The surface this nanobody covers is a stretch of β-strands bordered by loops, where aromatic side chains lie among positively charged ones. It belongs to an RNA 2',3'-cyclic phosphodiesterase from Bacillota. All structures and outcomes here are computed predictions about the interface, not measurements.

Target: MRLFLAVRLASELQDKVGALLIRYSSIIKGVKWIDSRQAHFTLFFLGEQPQALVAKIDPQLKKVAAAHRPFVLSLGGGGVFPSWKNPRVLWLGVEQGREELQALAAEVTAACVQHGLPKPNRPFAPHLTLGRVKTPPVVVDRALLAQGVTGAMRVDRFTFFASELRPQGPLYRELITYRLGSVSSDESP

Starting nanobody: AVQLQASGGGFVQPGGSLRLSCAASGVTYSIYTMGWFRQAPGKEREFVSAINVVYGGTYYADSVKGRFTISRDNSKNTVYLQMNSLRAEDTATYYCAAEFDGGAGHEDDFAYWGQGTQVTVSS

This is the structural model for those sequences.
Amino acid sequence: MRLFLAVRLASELQDKVGALLIRYSSIIKGVKWIDSRQAHFTLFFLGEQPQALVAKIDPQLKKVAAAHRPFVLSLGGGGVFPSWKNPRVLWLGVEQGREELQALAAEVTAACVQHGLPKPNRPFAPHLTLGRVKTPPVVVDRALLAQGVTGAMRVDRFTFFASELRPQGPLYRELITYRLGSVSSDESP
Amino acid sequence: AVQLQASGGGFVQPGGSLRLSCAASGVTYSIYTMGWFRQAPGKEREFVSAINVVYGGTYYADSVKGRFTISRDNSKNTVYLQMNSLRAEDTATYYCAAEFDGGAGHEDDFAYWGQGTQVTVSS
Repeated sequence: MRLFLAVRLASELQDKVGALLIRYSSIIKGVKWIDSRQAHFTLFFLGEQPQALVAKIDPQLKKVAAAHRPFVLSLGGGGVFPSWKNPRVLWLGVEQGREELQALAAEVTAACVQHGLPKPNRPFAPHLTLGRVKTPPVVVDRALLAQGVTGAMRVDRFTFFASELRPQGPLYRELITYRLGSVSSDESP
Repeated sequence: AVQLQASGGGFVQPGGSLRLSCAASGVTYSIYTMGWFRQAPGKEREFVSAINVVYGGTYYADSVKGRFTISRDNSKNTVYLQMNSLRAEDTATYYCAAEFDGGAGHEDDFAYWGQGTQVTVSS
């Protein structure tokens, strides 16, 4: 199974990103834009793994989730890879909740590494892909991407996904959802 | 820009082995996945193997599973394709490719392509 752990973008931000992509598609040609309904922040990418691995990591992922509090995340700023002179990927950054998302990703990563997965070779850098250039060169105005998307979402869970390759694009199936720790459990006064 | 230099092709008898290399240079810090595609004369280009260079996850076409192994040397920004138990149907031009954001192994997701290296499996 092709496995990854991610935070799915909330539906109200999906709608705003969808509207942004419609506008960008009228201005910027030669880009394959994402489906905003599939937008997410990857925490860890496991690759092709046996289904049994999901059950093995699950107890530790429950502990990770319980150790983190829900937080607010906002999309802010925009950028490109590899460079503004020759852009190939367009993305939005994270403003509010960046540190909290990084901390969550670090502990998810540690859980995966403890179960035999390779340690990532670079720091976690949260970003939301908007599109990939198919017909270079493309000129991207920095000011256009800098506006970003207004609004925020509550991050209160992350999900173990399986992906299937389809001619139309990948299909994501939710396997297990992990709720972050809460201050309002029934055991509280 | 990113440049990809593929090498290691050649002639080999059936059952033999070859190791392909793909060295990435230029602005490589944003590369997320590197992979291998191949094209035989008169056929469509097809996926062979890929590796997520950040997380280490690997992918293989069914036709090469158990015979081919993809790996990365992080210090050299280089990926390798070890091809064992080679068959006549593995004869093709092999292309290295790179993408920036965890594509699904579809060739449309890959932004940079190297020059091909020829692999010929013949008695």

Residues are numbered sequentially along each chain, not by an antibody scheme. At the start, the binder's CDR1 loop meets target Phe81, Pro82 and Arg122, and CDR2 lies against Phe44, Phe45 and the loop around Asn121. CDR3 reaches target Arg88, His127, Thr129 and Arg132, among others. We compare each design with the current lead, beginning with this sequence.

Q: Is G102F, in CDR3, predicted to raise binding?

A: It is. Binder Gly102 only grazes target Arg132, whereas the phenylalanine packs against Thr42 and Phe45, probably covering surface that glycine leaves bare. Nearby, binder Glu99 gains a salt bridge to target Arg132, and binder Phe100 loses its contact with target Val89. This design becomes the current lead.

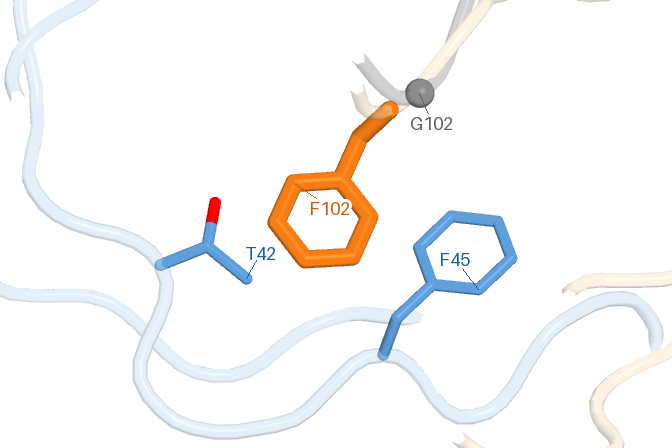
G102F is shown with target Thr42 and Phe45, the old residue in gray, the new in orange and the target's in blue. Only one of the repeated predictions is pictured each time, with dashes for its possible hydrogen bonds; only those that persist from model to model count as bonds in the text.

Q: True or false: D101G, one position earlier, would outperform the current lead in predicted binding?

A: False, it would fall far short. Binder Asp101 hydrogen-bonds to target His127 and Thr129, forms a salt bridge with Arg132 and rests against Val89. Glycine has no carboxylate to serve those polar partners, which may be why this design cannot be placed reliably on the target.

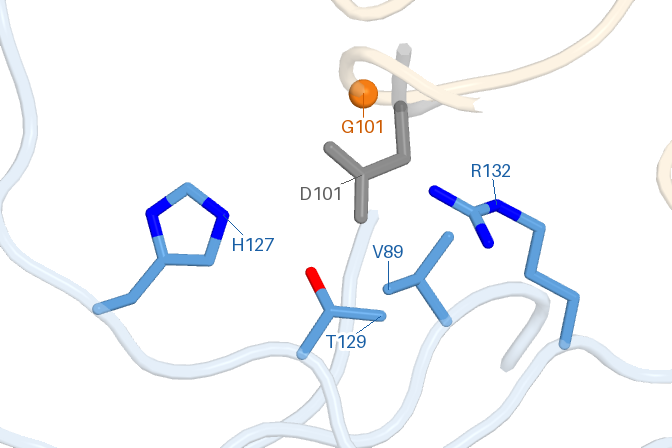
D101G is shown with target Val89, His127, Thr129 and Arg132.

Q: Is the modelled effect of Y29W, in CDR1, enhancing, neutral or detrimental to affinity?

A: Neutral. Binder Tyr29 has a backbone hydrogen bond with target Arg122, and tryptophan preserves it. The larger ring adds packing against target Phe81, apparently to little benefit, so the lead keeps tyrosine.

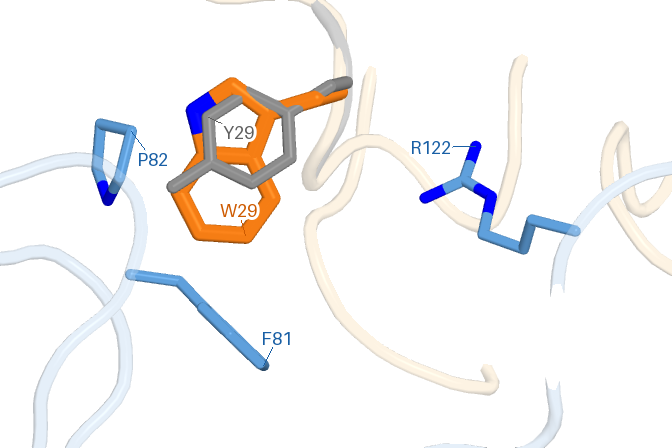
Y29W is shown with target Phe81, Pro82 and Arg122.

Q: Is F100R+H106F, both in CDR3, an improvement over the current lead?

A: No, it is predicted to be a long step backward. In the lead, binder Phe100 nestles against target Phe81, Pro82 and Arg88, while binder His106 hydrogen-bonds to the backbone of target Pro167. The variant has no dependable binding arrangement. Arginine would bring positive charge near target Arg88, and phenylalanine cannot make histidine's hydrogen bond, so either swap could be responsible.

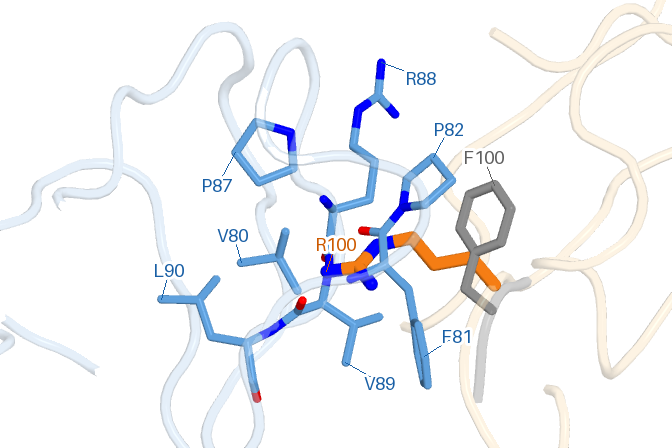
F100R is laid onto the earlier pose, near target Phe81, Pro82, Arg88 and Val89.

Q: What happens to binding when the binder carries F100W alone?

A: It is expected to deteriorate sharply. The model no longer places the binder with confidence, so we cannot see what replaces the packing against target Phe81, Pro82 and Arg88. Tryptophan is still aromatic, which suggests that the size and shape of the ring matter here.

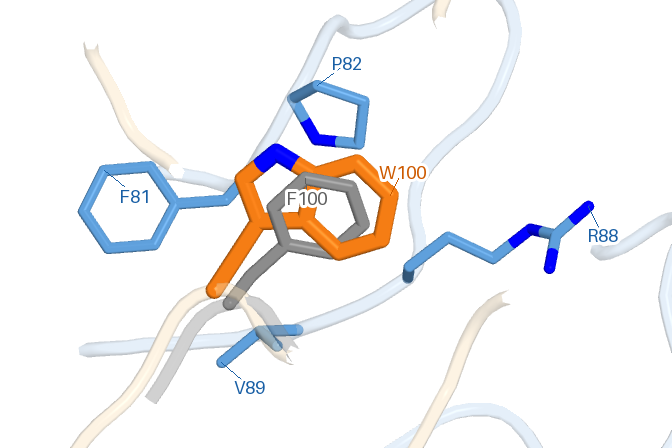
F100W is shown with target Phe81, Pro82, Arg88 and Val89.

Q: Does binding survive V54D+F102Y, in CDR2 and CDR3, intact?

A: No, predicted binding weakens greatly. Binder Val54 makes a backbone-to-backbone hydrogen bond with target Asn121 and leans on Arg122, while binder Phe102 covers target Thr42 and Phe45. Both swaps put polar groups at packing sites, where shedding water can be costly. With no trustworthy complex to inspect, that remains a guess.

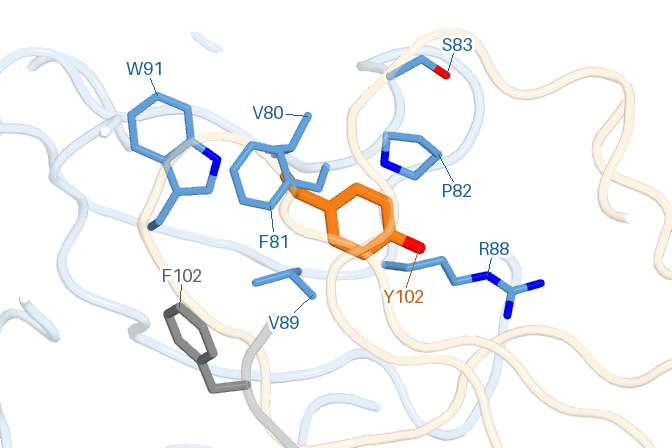
F102Y is laid onto the earlier pose, with target Phe81, Pro82, Arg88 and Trp91 among the residues drawn.

Q: Does F100L+D101A raise computed binding?

A: It doesn't; it lowers it steeply, and the binder's position becomes uncertain. Leucine is hydrophobic but offers no flat ring to target Phe81, Pro82 and Arg88. Alanine gives up the polar bonds to target His127, Thr129 and Arg132. Given D101G, losing the aspartate might be enough, so we cannot judge leucine separately.

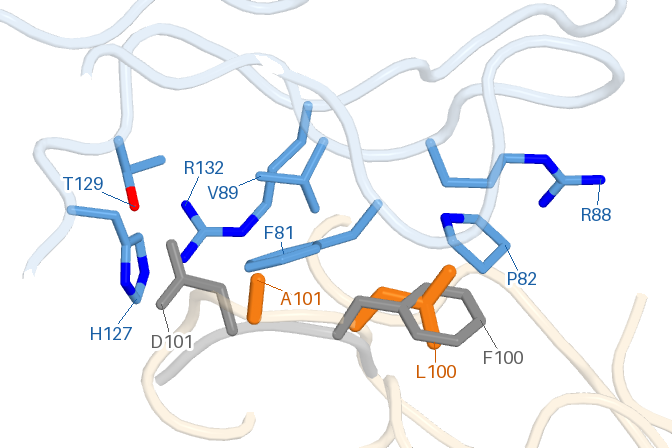
F100L+D101A is laid onto the earlier pose, near target Phe81, Arg88, His127 and Arg132.

Q: True or false: Y55F+G57R, both in CDR2, would bind better than the current lead?

A: False, it is predicted to do far worse, with no convincing fit. Binder Tyr55 sits against target Phe44, Phe45 and Pro120, and binder Gly57 skims target Leu46 and Gly47. Arginine may crowd that strand, or the tyrosine hydroxyl may matter in a way the contacts do not show.

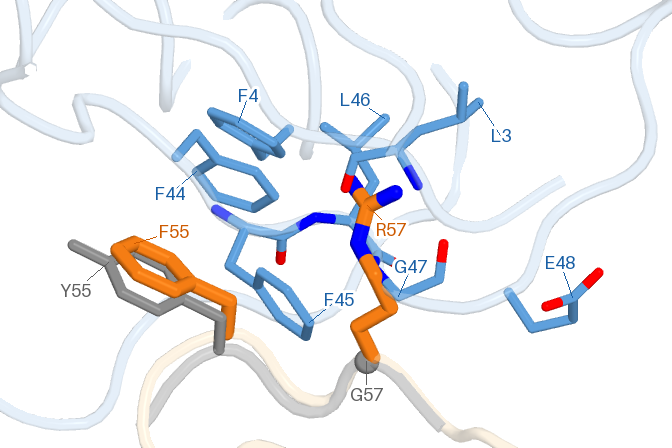
Y55F+G57R is laid onto the earlier pose, near target Phe44, Phe45, Leu46 and Gly47.

Q: How would you classify Y55M+D101N: enhancing, neutral or detrimental?

A: Strongly detrimental to predicted affinity, and the new contacts cannot be read reliably. Methionine removes the ring that meets target Phe44, Phe45 and Pro120. Asparagine can still hydrogen-bond but lacks the charge for a salt bridge with target Arg132. Either loss is a plausible cause.

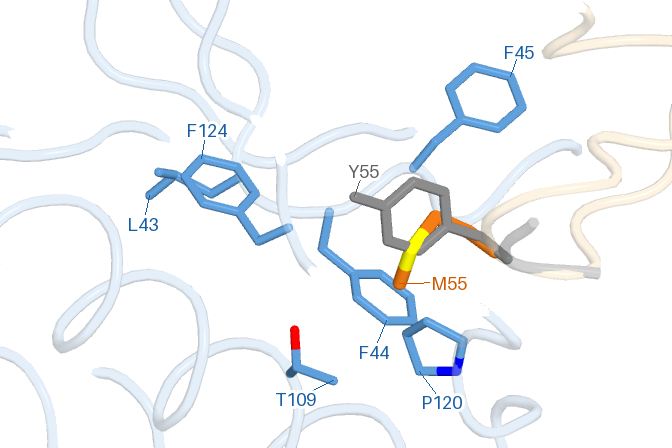
Y55M is laid onto the earlier pose, near target Phe44, Phe45, Pro120 and Phe124.

Q: Does G105W+D109Y, in CDR3, improve on the current lead?

A: No, it is a large computed setback. Binder Gly105 lightly touches target Arg2 and Leu165, and binder Asp109 lies against target Arg132. The variant finds no assured place on the target. Perhaps tryptophan does not fit this part of the loop, or the acidic residue is missed beside the arginine.

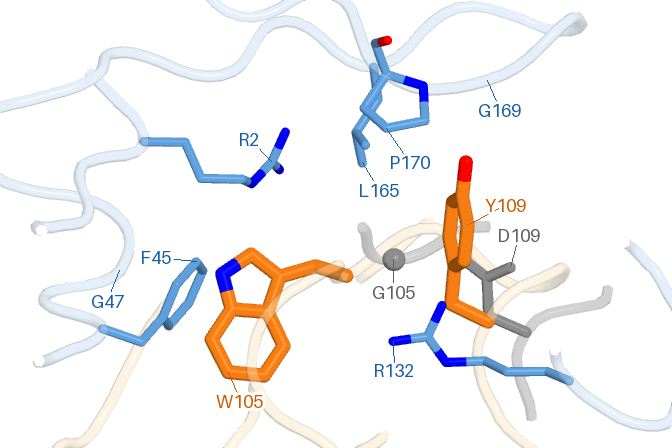
G105W+D109Y is shown with target Arg2, Arg132, Leu165 and Pro170.

Q: What happens to binding with G103N+H106Y, also in CDR3?

A: Binding is predicted to improve. Binder His106 hydrogen-bonds to the backbone of target Pro167, whereas tyrosine bonds to the backbones of Arg166 and Gly169 and packs along those residues, Leu165 and Pro170. Binder Asn103 only brushes target His40, Tyr172 and the Arg132 that glycine already grazes. The tyrosine looks the likelier contributor, although it is not tested alone. Both swaps enter the current lead.

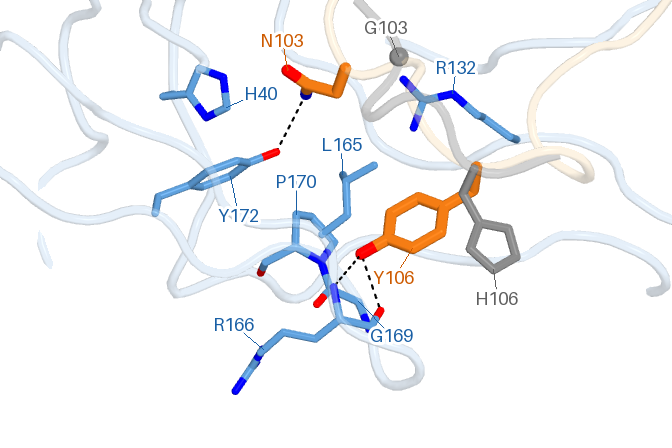
G103N+H106Y is shown with target His40, Arg132, Leu165, Arg166, Gly169 and Pro170.

Q: Does binding come through A111D, late in CDR3, intact?

A: No, modelled binding weakens severely, leaving no credible docking. Binder Ala111 packs against target Arg88 and shares a backbone hydrogen bond with it. You might expect aspartate to add a salt bridge, but that requires suitable geometry. The larger, charged group may instead disturb a close fit.

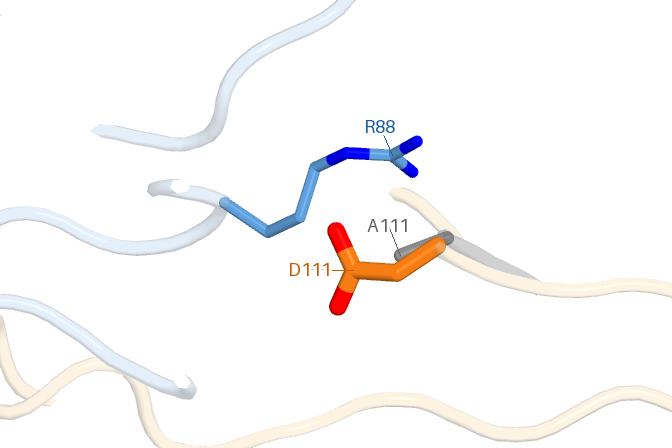
A111D is laid onto the earlier pose, beside target Arg88.

Q: Would you say N103G+A104S raises predicted binding?

A: It doesn't; it lowers it greatly, and the complex is no longer well defined. Binder Asn103 makes only glancing contacts, as does binder Ala104 with target Arg2 and Arg132, and earlier leads carry Gly103. The contacts do not explain this result.

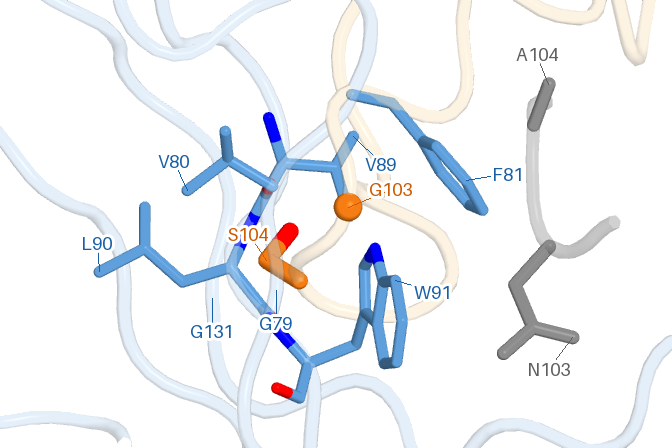
N103G+A104S is laid onto the earlier pose, with target Phe81, Val89, Trp91 and Gly131 among the residues drawn.

Q: True or false: Y106H+D108N would outperform the current lead?

A: False, it is expected to bind less well. Binder His106 touches target Arg166 and Pro167 but lacks the tyrosine's hydrogen bonds. Binder Asp108 holds target Lys134 through packing, a backbone hydrogen bond and a salt bridge, while asparagine makes no lasting contact. Binder Asp109 also comes away from target Arg132. Both swaps may contribute, and neither is kept.

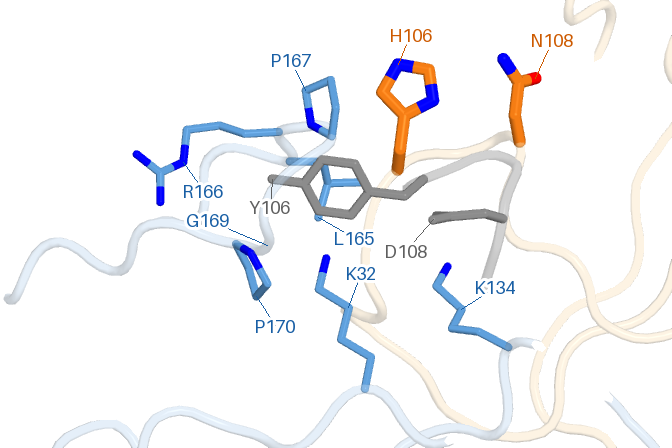
Y106H+D108N is shown with target Lys134, Leu165, Arg166, Pro167 and Gly169.

Q: Is A104W+F110Y, in CDR3, enhancing, neutral or detrimental?

A: Enhancing, by prediction. Where binder Ala104 hardly reaches the target, tryptophan packs against target Arg2, Leu3, Phe45, Gly47, Ser163 and Leu165, and hydrogen-bonds to Ser163. Binder position 110 makes no consistent contact before or after, so the tryptophan probably matters more, though the pair is never separated. Binder Tyr59 loses its packing with target Arg2, binder Phe102 its packing with target His127, and binder Asp108 its salt bridge to target Lys134. Both swaps are kept.

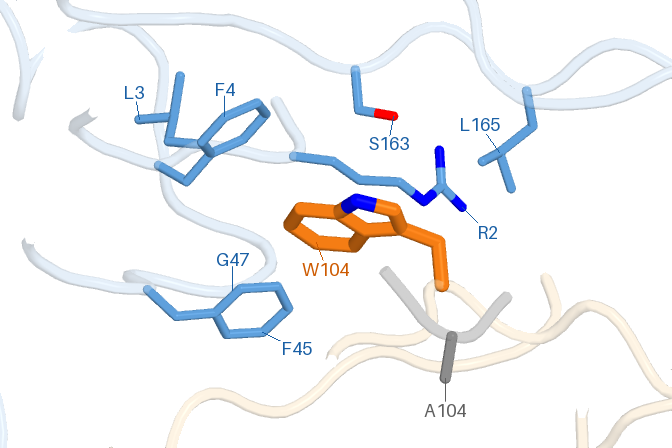
A104W is shown with the old binder laid onto the new pose, near target Arg2, Phe45, Ser163 and Leu165.

The best design of the series carries G102F+G103N+A104W+H106Y+F110Y. Its predicted binding ranks far above the start, and its interface is modelled with confidence.

Final nanobody: AVQLQASGGGFVQPGGSLRLSCAASGVTYSIYTMGWFRQAPGKEREFVSAINVVYGGTYYADSVKGRFTISRDNSKNTVYLQMNSLRAEDTATYYCAAEFDFNWGYEDDYAYWGQGTQVTVSS

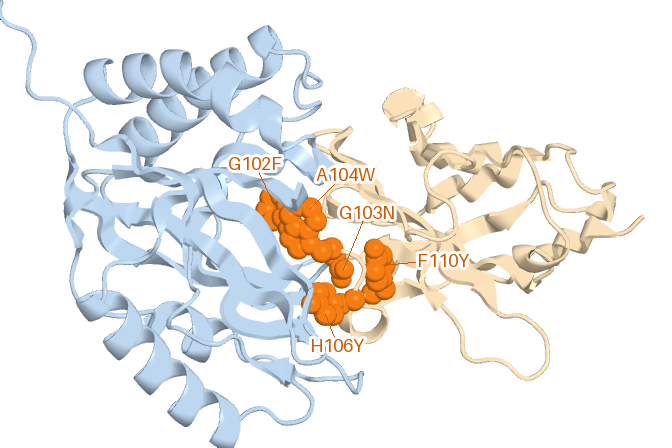
The final complex is shown with the target pale blue, the binder pale orange and the side chains that differ from the start as orange spheres.

So what does this target want? The predictions favor a CDR3 that sets an acidic anchor among aromatic rings. Single swaps support binder Asp101 facing target His127, Thr129 and Arg132, flanked by binder Phe100 on target Phe81, Pro82 and Arg88, and binder Phe102 on target Thr42 and Phe45.

Paired swaps suggest, less firmly, rings that can also hydrogen-bond: binder Trp104 at target Ser163, and binder Tyr106 along the target's Leu165 to Pro170 turn. The favored design also retains binder Tyr55 against target Phe44 and Phe45, and binder Asp108 and Asp109 near target Lys134.

The predictions argue against stripping the side chain from binder position 101, enlarging Phe100 to tryptophan, or replacing the small Ala111 with aspartate. Neither extra bulk nor opposite charge is enough in itself: each seems to pay only where it fits the target's surface.